# A nanobody against ribosomal protein uL23

The nanobody in this study covers a patch of large ribosomal subunit protein uL23, from Planctomycetota, where the N-terminal segment, the end of a helix, neighbouring strands and the C-terminal loop come together. Aromatic and aliphatic side chains lie here among charged ones. All structures and outcomes described are computational predictions, and none has been tested experimentally.

Target sequence: MDYYQVIKRPLHSEKSVSDRDEANSYHFEVNKKVNKIQIKETIEKLFDVKVLDVRTMNRSGKKRKYRNKVFKTSGWKKAVVTLKEGDRIDLGY

Starting nanobody sequence: EVQLVESGGGLVQAGESLRLSCAASGSTEYIKKEGWYRQPPGKQREGVAAILFFDILEYAESVKGRFAISKANAKNTVYLQMNSLRPEDTAVYYCKVERGGRDYWGQGTQVTVSS

Computed backbone of the complex, before any changes:
């Protein structure tokens, strides 16, 4: 799996923003097929930082209703990556 | 150990278009940011356009709406489409890649826009 397919995008929820400043932790959407080791390696090599911890969570899709039919959007995988003190990721915004 | 080669520069009239290409070779994994800078005659090098890792696009205000940056990952190539060129766009254009905590630069390609 190519490295740019491992980490898909940064997340921008209120908790994700506060975690950057308060816990040096970054929330990402990641590829469903990757594990914590692949996430750690990719973040460390891509951003030149030291990763202390990676947590992953599987998130279910949302139920949607259209013309009296219920269907579910695709689920996705979240990662929370904690960096060594002093290391940061520039997300550009 | 990233090598960058720019191409596509030349002499054009105001209002015309050019497309610059930047081919990267060597160790091209884990590119954090890639883009274009330019150095006008007698002035300092300035940023023009960039693609950050999450496909976030950045443009200098002076080129917004006229220039478009894109990439072809399968070819390790970054493009700069320059439309509605003006004499003030005259510069040497440099490709830049940020990877592994280092900056890599190409040799530059001359763009000259005559009125």
């Amino acid at each position: 799996m190519d490295y740019y397919q491992v980490i898909k995008r940064p997340l921008h929820s209120e908790k994700s923003v506060s975690d950057r400043d308060e816990a040096n932790s970054y929330h990402f959407e990641v590829n469903k097929k990757v594990n914590k080791i692949q996430i750690k390696e990719t973040i460390e090599k891509l951003f030149d930082v030291k990763v202390l911890d990676v947590r992953t969570m599987n998130r279910s899709g949302k139920k949607r209703k259209y013309r009296n039919k219920v269907f579910k959007t695709s689920g996705w995988k979240k990662a929370v990556v904690t960096l060594k003190e002093g290391d940061r990721i520039d997300l550009g915004y | 150990e990233v090598q960058l080669v720019e191409s596509g520069g030349g002499l054009v009239q105001a209002g015309e278009s050019l497309r610059l290409s930047c081919a990267a070779s060597g160790s091209t994994e884990y590119i954090k940011k890639e883009g274009w800078y330019r150095q006008p005659p007698g002035k300092q090098r300035e940023g023009v356009a960039a693609i950050l890792f999450f496909d976030i696009l950045e443009y200098a205000e002076s080129v917004k709406g006229r220039f478009a940056i894109s990439k072809a990952n399968a070819k390790n190539t970054v493009y700069l489409q320059m439309n509605s060129l003006r004499p003030e766009d005259t510069a040497v254009y440099y490709c830049k890649v940020e990877r592994g905590g280092r900056d890599y630069w190409g040799q530059g390609t001359q763009v000259t826009v005559s009125s």

Initially, the binder's CDR1 loop, including Tyr30 and Lys32, meets target Tyr3 and the helix bearing Thr42, Lys45, Leu46 and Phe47. In CDR2, Phe53 also touches this helical surface, while Phe54 reaches the strands. Mutations always refer to the binder, and each mutant is compared with the parent sequence, meaning the best design up to that point.

## 1. p.Leu52His + p.Phe54Glu

The pair p.Leu52His + p.Phe54Glu is predicted to be strongly deleterious. In the parent sequence, Leu52 only grazes target Gly92, whereas Phe54 lies against target Ile7 to Pro10, Phe28, Phe47 and Leu91. The mutant has no reliable binding mode. A carboxylate is probably costly to bury in this largely nonpolar site, although the two mutations cannot be separated.

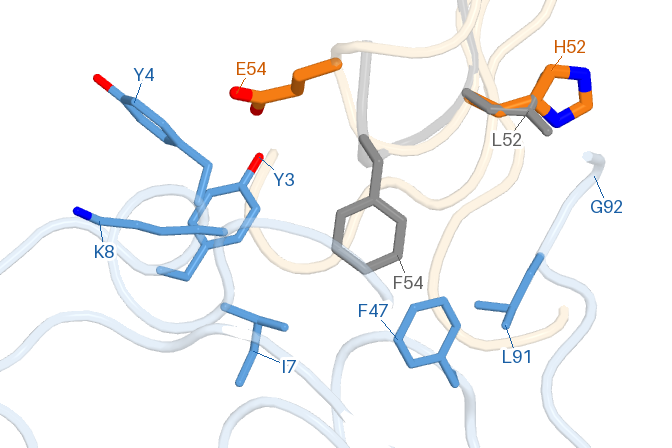
The p.Leu52His + p.Phe54Glu mutant is laid onto the parent pose, with old side chains gray, new ones orange and target residues, including Ile7, Phe47 and Leu91, blue. Only one of the repeated predictions is pictured each time, with dashes for its possible hydrogen bonds; the text counts only contacts that most of the models share.

## 2. p.Gly100Met

With p.Gly100Met, the mutant comes out ahead in the prediction and becomes the parent sequence. This CDR3 glycine has no consistent target contact, while methionine just reaches target Lys45. The flexible side chain may add a little nonpolar contact along the lysine. That only partly explains the gain, since a hydrogen bond from the backbone of binder Ile31 to target Tyr3 disappears.

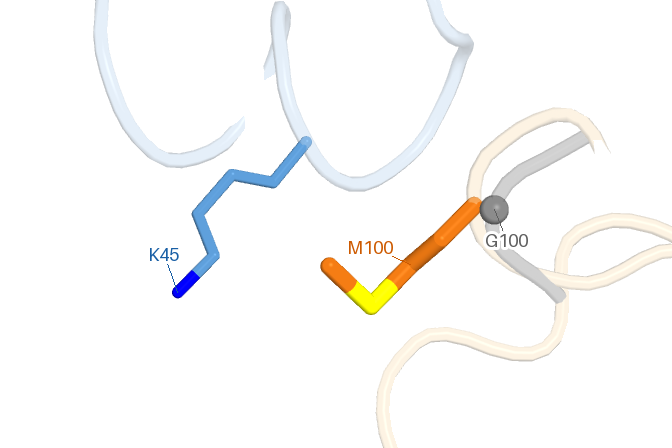
The p.Gly100Met mutation is shown with target Lys45.

## 3. p.Tyr30Thr

The mutation p.Tyr30Thr is predicted to be severely damaging. Binder Tyr30 rests against target Tyr3, Lys45 and Leu46, and its backbone hydrogen-bonds to Tyr3. With threonine, the complex cannot be modelled with confidence. The backbone groups remain available, which suggests that the loss lies in the reach and broad face of the ring.

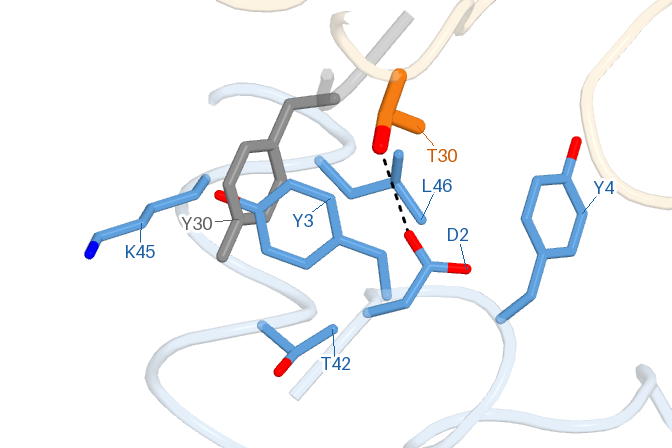
The p.Tyr30Thr site appears with target Tyr3, Thr42, Lys45 and Leu46.

## 4. p.Tyr30Ile + p.Phe54Asp

The p.Tyr30Ile + p.Phe54Asp mutant comes out far behind in the prediction. It gives up the rings that meet the target's helix and strands, and its placement becomes uncertain. Isoleucine is hydrophobic but lacks a flat face, and aspartate is short and charged; either could be responsible.

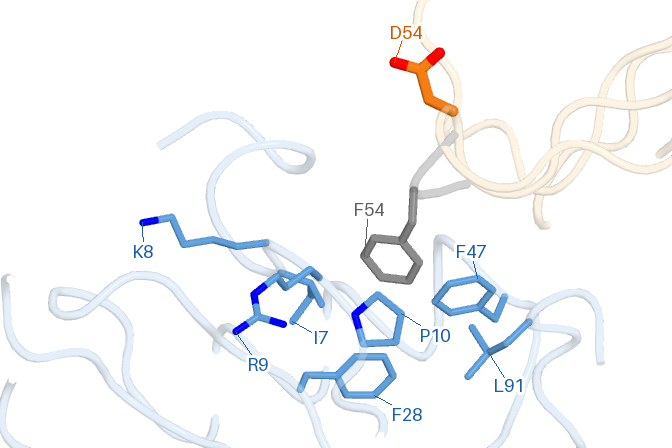
The p.Phe54Asp mutation is overlaid on the parent pose near target Ile7 to Pro10, Phe28, Phe47 and Leu91.

## 5. p.Leu52Gln + p.Phe54Glu

Combining p.Leu52Gln + p.Phe54Glu is predicted to be highly deleterious. Binder Leu52 now lies against target Asp90 and Leu91, beside the Phe54 site, and no dependable pose emerges once both side chains are polar. Glutamate is common to this mutant and the first, making it a plausible but unisolated cause.

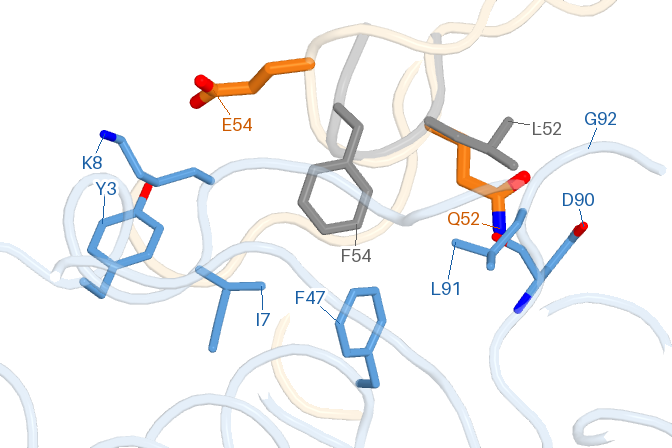
An overlay on the parent pose shows p.Leu52Gln + p.Phe54Glu with target Ile7, Phe47, Asp90 and Leu91.

## 6. p.Gly101Tyr

The prediction puts p.Gly101Tyr far behind the parent sequence. Binder Gly101 only brushes target Asp48, yet tyrosine leaves the nanobody without a convincing placement. So light a contact does not explain the loss; CDR3 may need glycine's small size or backbone freedom.

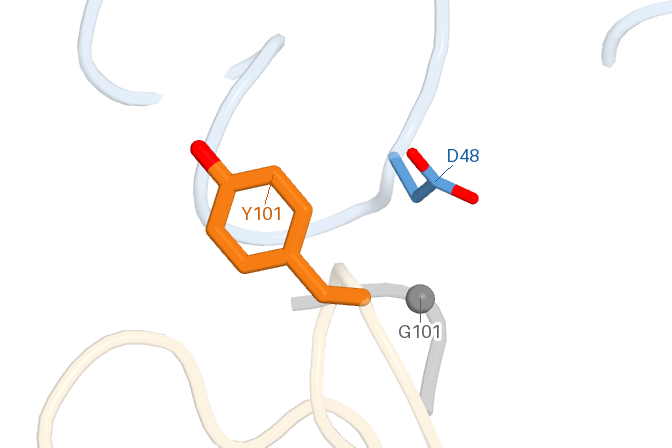
The p.Gly101Tyr mutant is superimposed on the parent pose beside target Asp48.

## 7. p.Lys32His

In CDR1, p.Lys32His is predicted to be very damaging. Binder Lys32 leans on target Phe47, and the histidine mutant has no well-defined interface. Lysine can lay a long, flexible chain and a positive charge against an aromatic ring, which the shorter, mostly neutral histidine may fail to do.

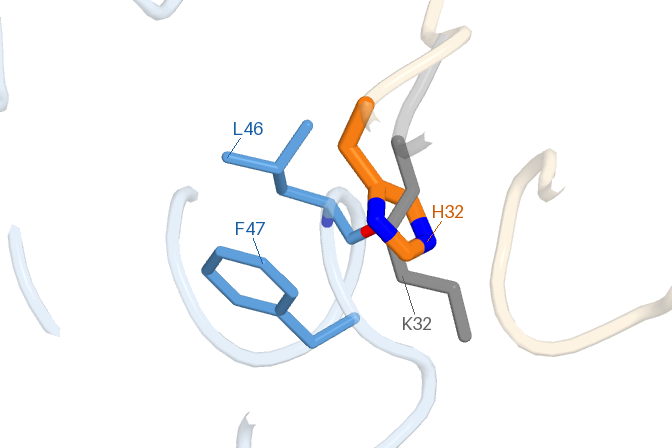
The p.Lys32His mutation is drawn with target Leu46 and Phe47.

## 8. p.Gly101His

The p.Gly101His mutant comes out far behind in the prediction. Glycine's faint contact with target Asp48 again gives way to an uncertain pose. Two chemically different rings fare alike, pointing to bulk or loop geometry as the likely problem.

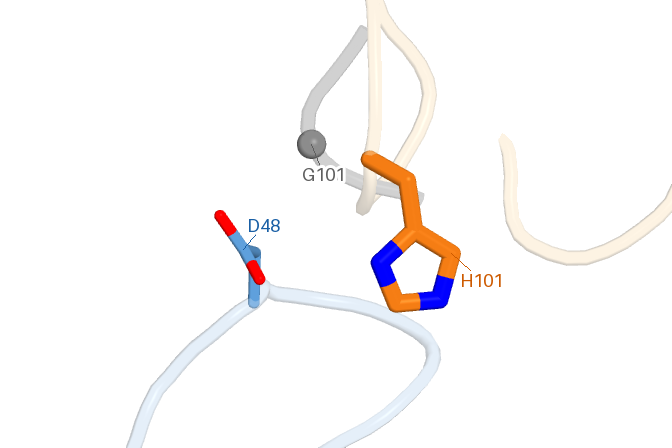
Target Asp48 is shown with p.Gly101His laid onto the parent pose.

## 9. p.Phe53Val

The mutation p.Phe53Val is predicted to be strongly advantageous and is carried forward. Phenylalanine contacts target Tyr4, Leu46 and Phe47; valine keeps Leu46 and Phe47 but exchanges Tyr4 for Tyr3.

Contacts also change elsewhere. Binder Glu29 moves from target Tyr3 to Asp2, as does the backbone hydrogen bond of binder Tyr30, which also gains a bond to the backbone of target Met1. Binder Leu52 leaves target Asp90. A compact side chain at position 53 may let the loops settle better against the target's N-terminus.

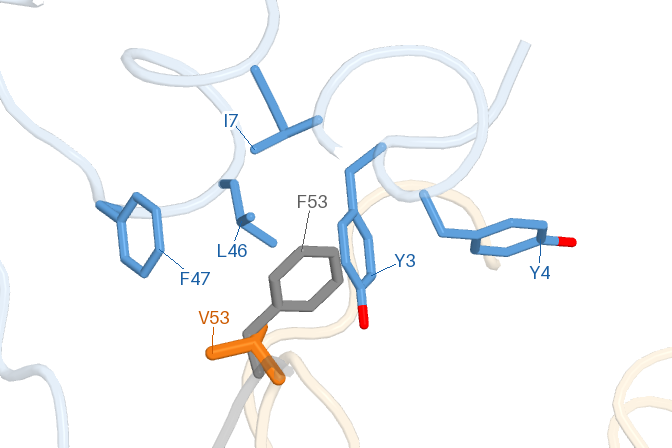
The p.Phe53Val site is shown among target Tyr3, Tyr4, Ile7, Leu46 and Phe47.

## 10. p.Val53Ile

With p.Val53Ile, the design comes out behind in the prediction. Isoleucine meets target Tyr3, Leu46 and Phe47 just as valine does, but binder Phe54 loses contact with target Leu91. The extra carbon may nudge the neighbouring ring out of position.

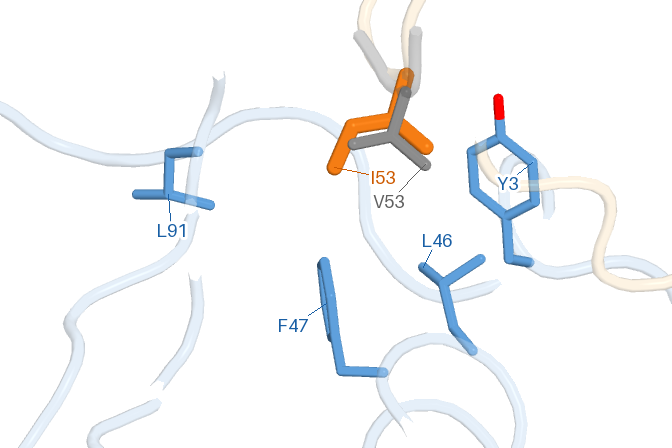
The p.Val53Ile mutation appears with target Tyr3, Leu46, Phe47 and Leu91.

## 11. p.Thr28Lys

The mutation p.Thr28Lys is predicted to be strongly deleterious. Threonine skims target Asp2, and lysine finds no steady partner. Nearby, binder Glu29 loses its contact with target Asp2, and binder Tyr30 its hydrogen bonds to target Met1 and Asp2. A peripheral residue thus appears to help position its neighbours.

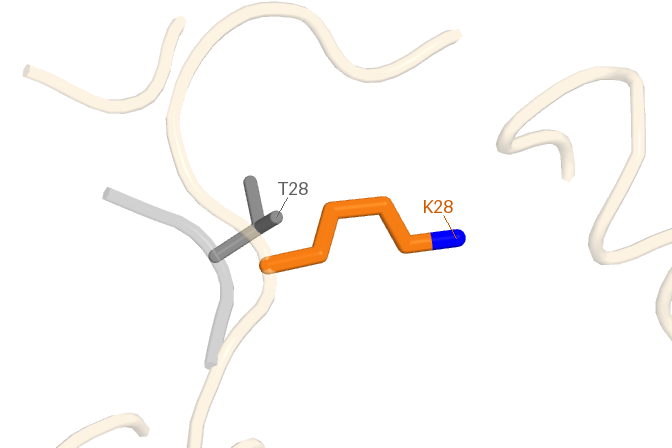
The p.Thr28Lys site is shown with no target residue close enough to draw.

## 12. p.Glu29Asn + p.Ile56Arg

Together, p.Glu29Asn + p.Ile56Arg are predicted to be beneficial, and both enter the parent sequence. Binder Asn29 retains the contact with target Asp2 and adds a hydrogen bond to the backbone of target Met1. Where Ile56 hardly reaches target Gly92, Arg56 lies along target Leu91 and hydrogen-bonds to the backbone of Asp90 and Leu91. Both new side chains carry donors suited to exposed carbonyls, and asparagine may also ease repulsion from target Asp2. Neither can be credited alone.

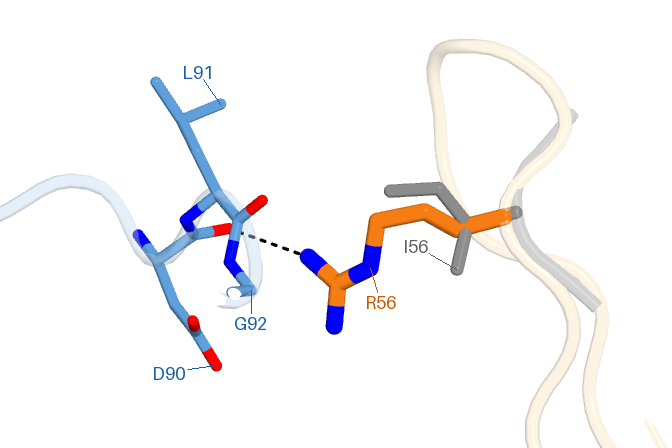
The p.Ile56Arg mutation is shown beside target Asp90, Leu91 and Gly92.

## 13. p.Val53Pro

The change p.Val53Pro is predicted to be neutral, and the parent sequence keeps valine. Proline preserves the contacts with target Tyr3, Leu46 and Phe47, consistent with a site suited to compact nonpolar residues. Binder Arg56 gains a salt bridge to target Asp90, without a clear net benefit.

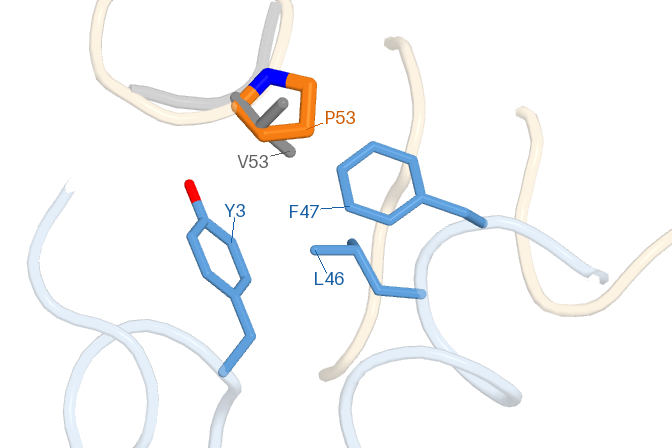
Target Tyr3, Leu46 and Phe47 are drawn around p.Val53Pro.

## 14. p.Val53Thr + p.Phe54Leu

The p.Val53Thr + p.Phe54Leu mutant falls far behind in the prediction. In the parent sequence, Val53 meets the helical patch and Phe54 spans target Tyr3, Ile7 to Pro10, Phe28 and Leu91; the mutant cannot be placed reliably. A hydroxyl in nonpolar surroundings, the missing ring, or both could account for this.

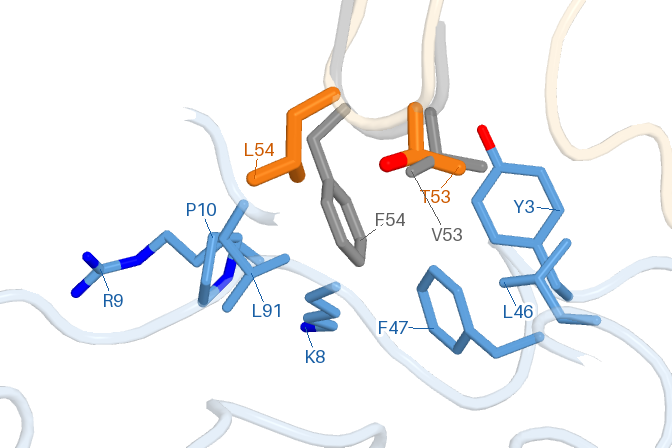
The p.Val53Thr + p.Phe54Leu mutant is overlaid on the parent pose near target Tyr3, Pro10, Leu46 and Phe47.

## 15. p.Phe54Val + p.Arg56Leu

The pair p.Phe54Val + p.Arg56Leu is predicted to be severely damaging. No trustworthy pose remains. Valine probably covers too little of the phenylalanine's site, and the leucine side chain cannot make arginine's hydrogen bonds to target Asp90 and Leu91. Their shares in the loss are unresolved.

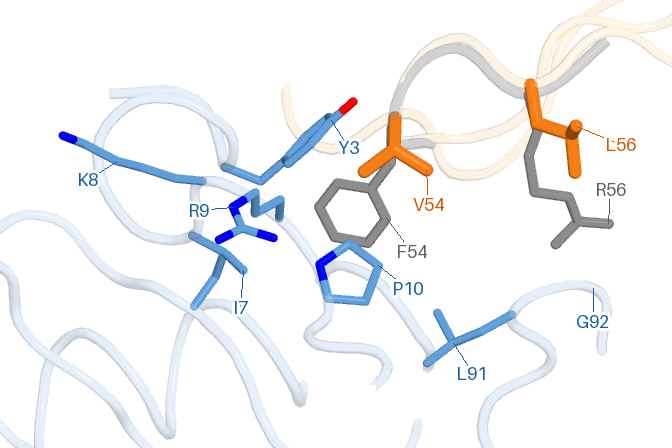
An overlay on the parent pose shows p.Phe54Val + p.Arg56Leu with target Ile7 to Pro10, Leu91 and Gly92.

## 16. p.Tyr30Ser + p.Lys32Phe

With p.Tyr30Ser + p.Lys32Phe, the nanobody comes out far behind in the prediction. In the parent sequence, Tyr30 covers target Tyr3, Thr42, Lys45 and Leu46, and Lys32 meets target Phe47. The mutant's binding mode is uncertain. A new ring at position 32 evidently does not make up for the one removed, and may itself be harmful.

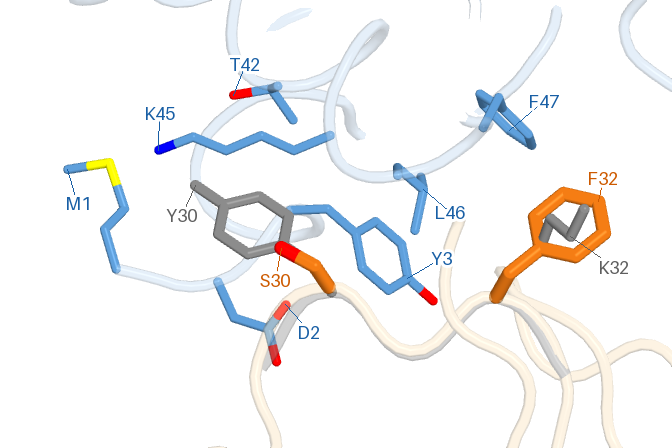
The p.Tyr30Ser + p.Lys32Phe mutant is laid onto the parent pose with target Tyr3, Thr42, Lys45, Leu46 and Phe47.

## 17. p.Phe54Ile

On its own, p.Phe54Ile is predicted to be highly deleterious. The ring's broad contact with the target's strands, Tyr3 and Leu91 gives way to a poorly determined complex. This mutant isolates position 54 and suggests that hydrophobicity is insufficient without phenylalanine's size and flat shape.

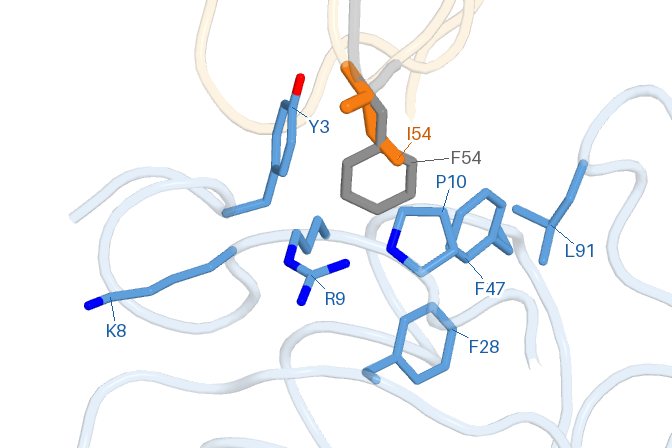
The p.Phe54Ile site is shown with target Tyr3, Lys8 to Pro10, Phe28, Phe47 and Leu91.

## The resulting design and its interface

The best design is mutant 12, which carries p.Glu29Asn + p.Phe53Val + p.Ile56Arg + p.Gly100Met. It comes out far ahead of the starting nanobody in the prediction, with a confidently modelled interface.

Final sequence: EVQLVESGGGLVQAGESLRLSCAASGSTNYIKKEGWYRQPPGKQREGVAAILVFDRLEYAESVKGRFAISKANAKNTVYLQMNSLRPEDTAVYYCKVERMGRDYWGQGTQVTVSS

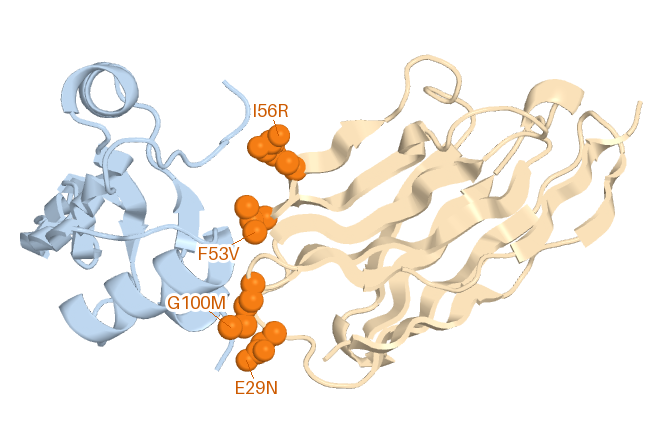
The whole final complex is shown with the target pale blue, the binder pale orange and the side chains that differ from the start as orange spheres.

The predictions favor a binder with two aromatic anchors: Tyr30 against the target's Tyr3 and helix, and Phe54 against its strands and Leu91. Binder position 53 is best kept compact and nonpolar, as valine or proline, with Lys32 retained against target Phe47. At the rim, the hydrogen-bond donors Asn29 and Arg56, tested only together, engage the backbone near the target's two termini, and binder Met100 rests on target Lys45.

The changes to avoid in the binder are replacing either anchor with a smaller or charged residue, enlarging position 53, and placing histidine at 32. Light contact does not make a position free to vary: the predictions strongly favor threonine over lysine at 28, and glycine over either ring tried at 101.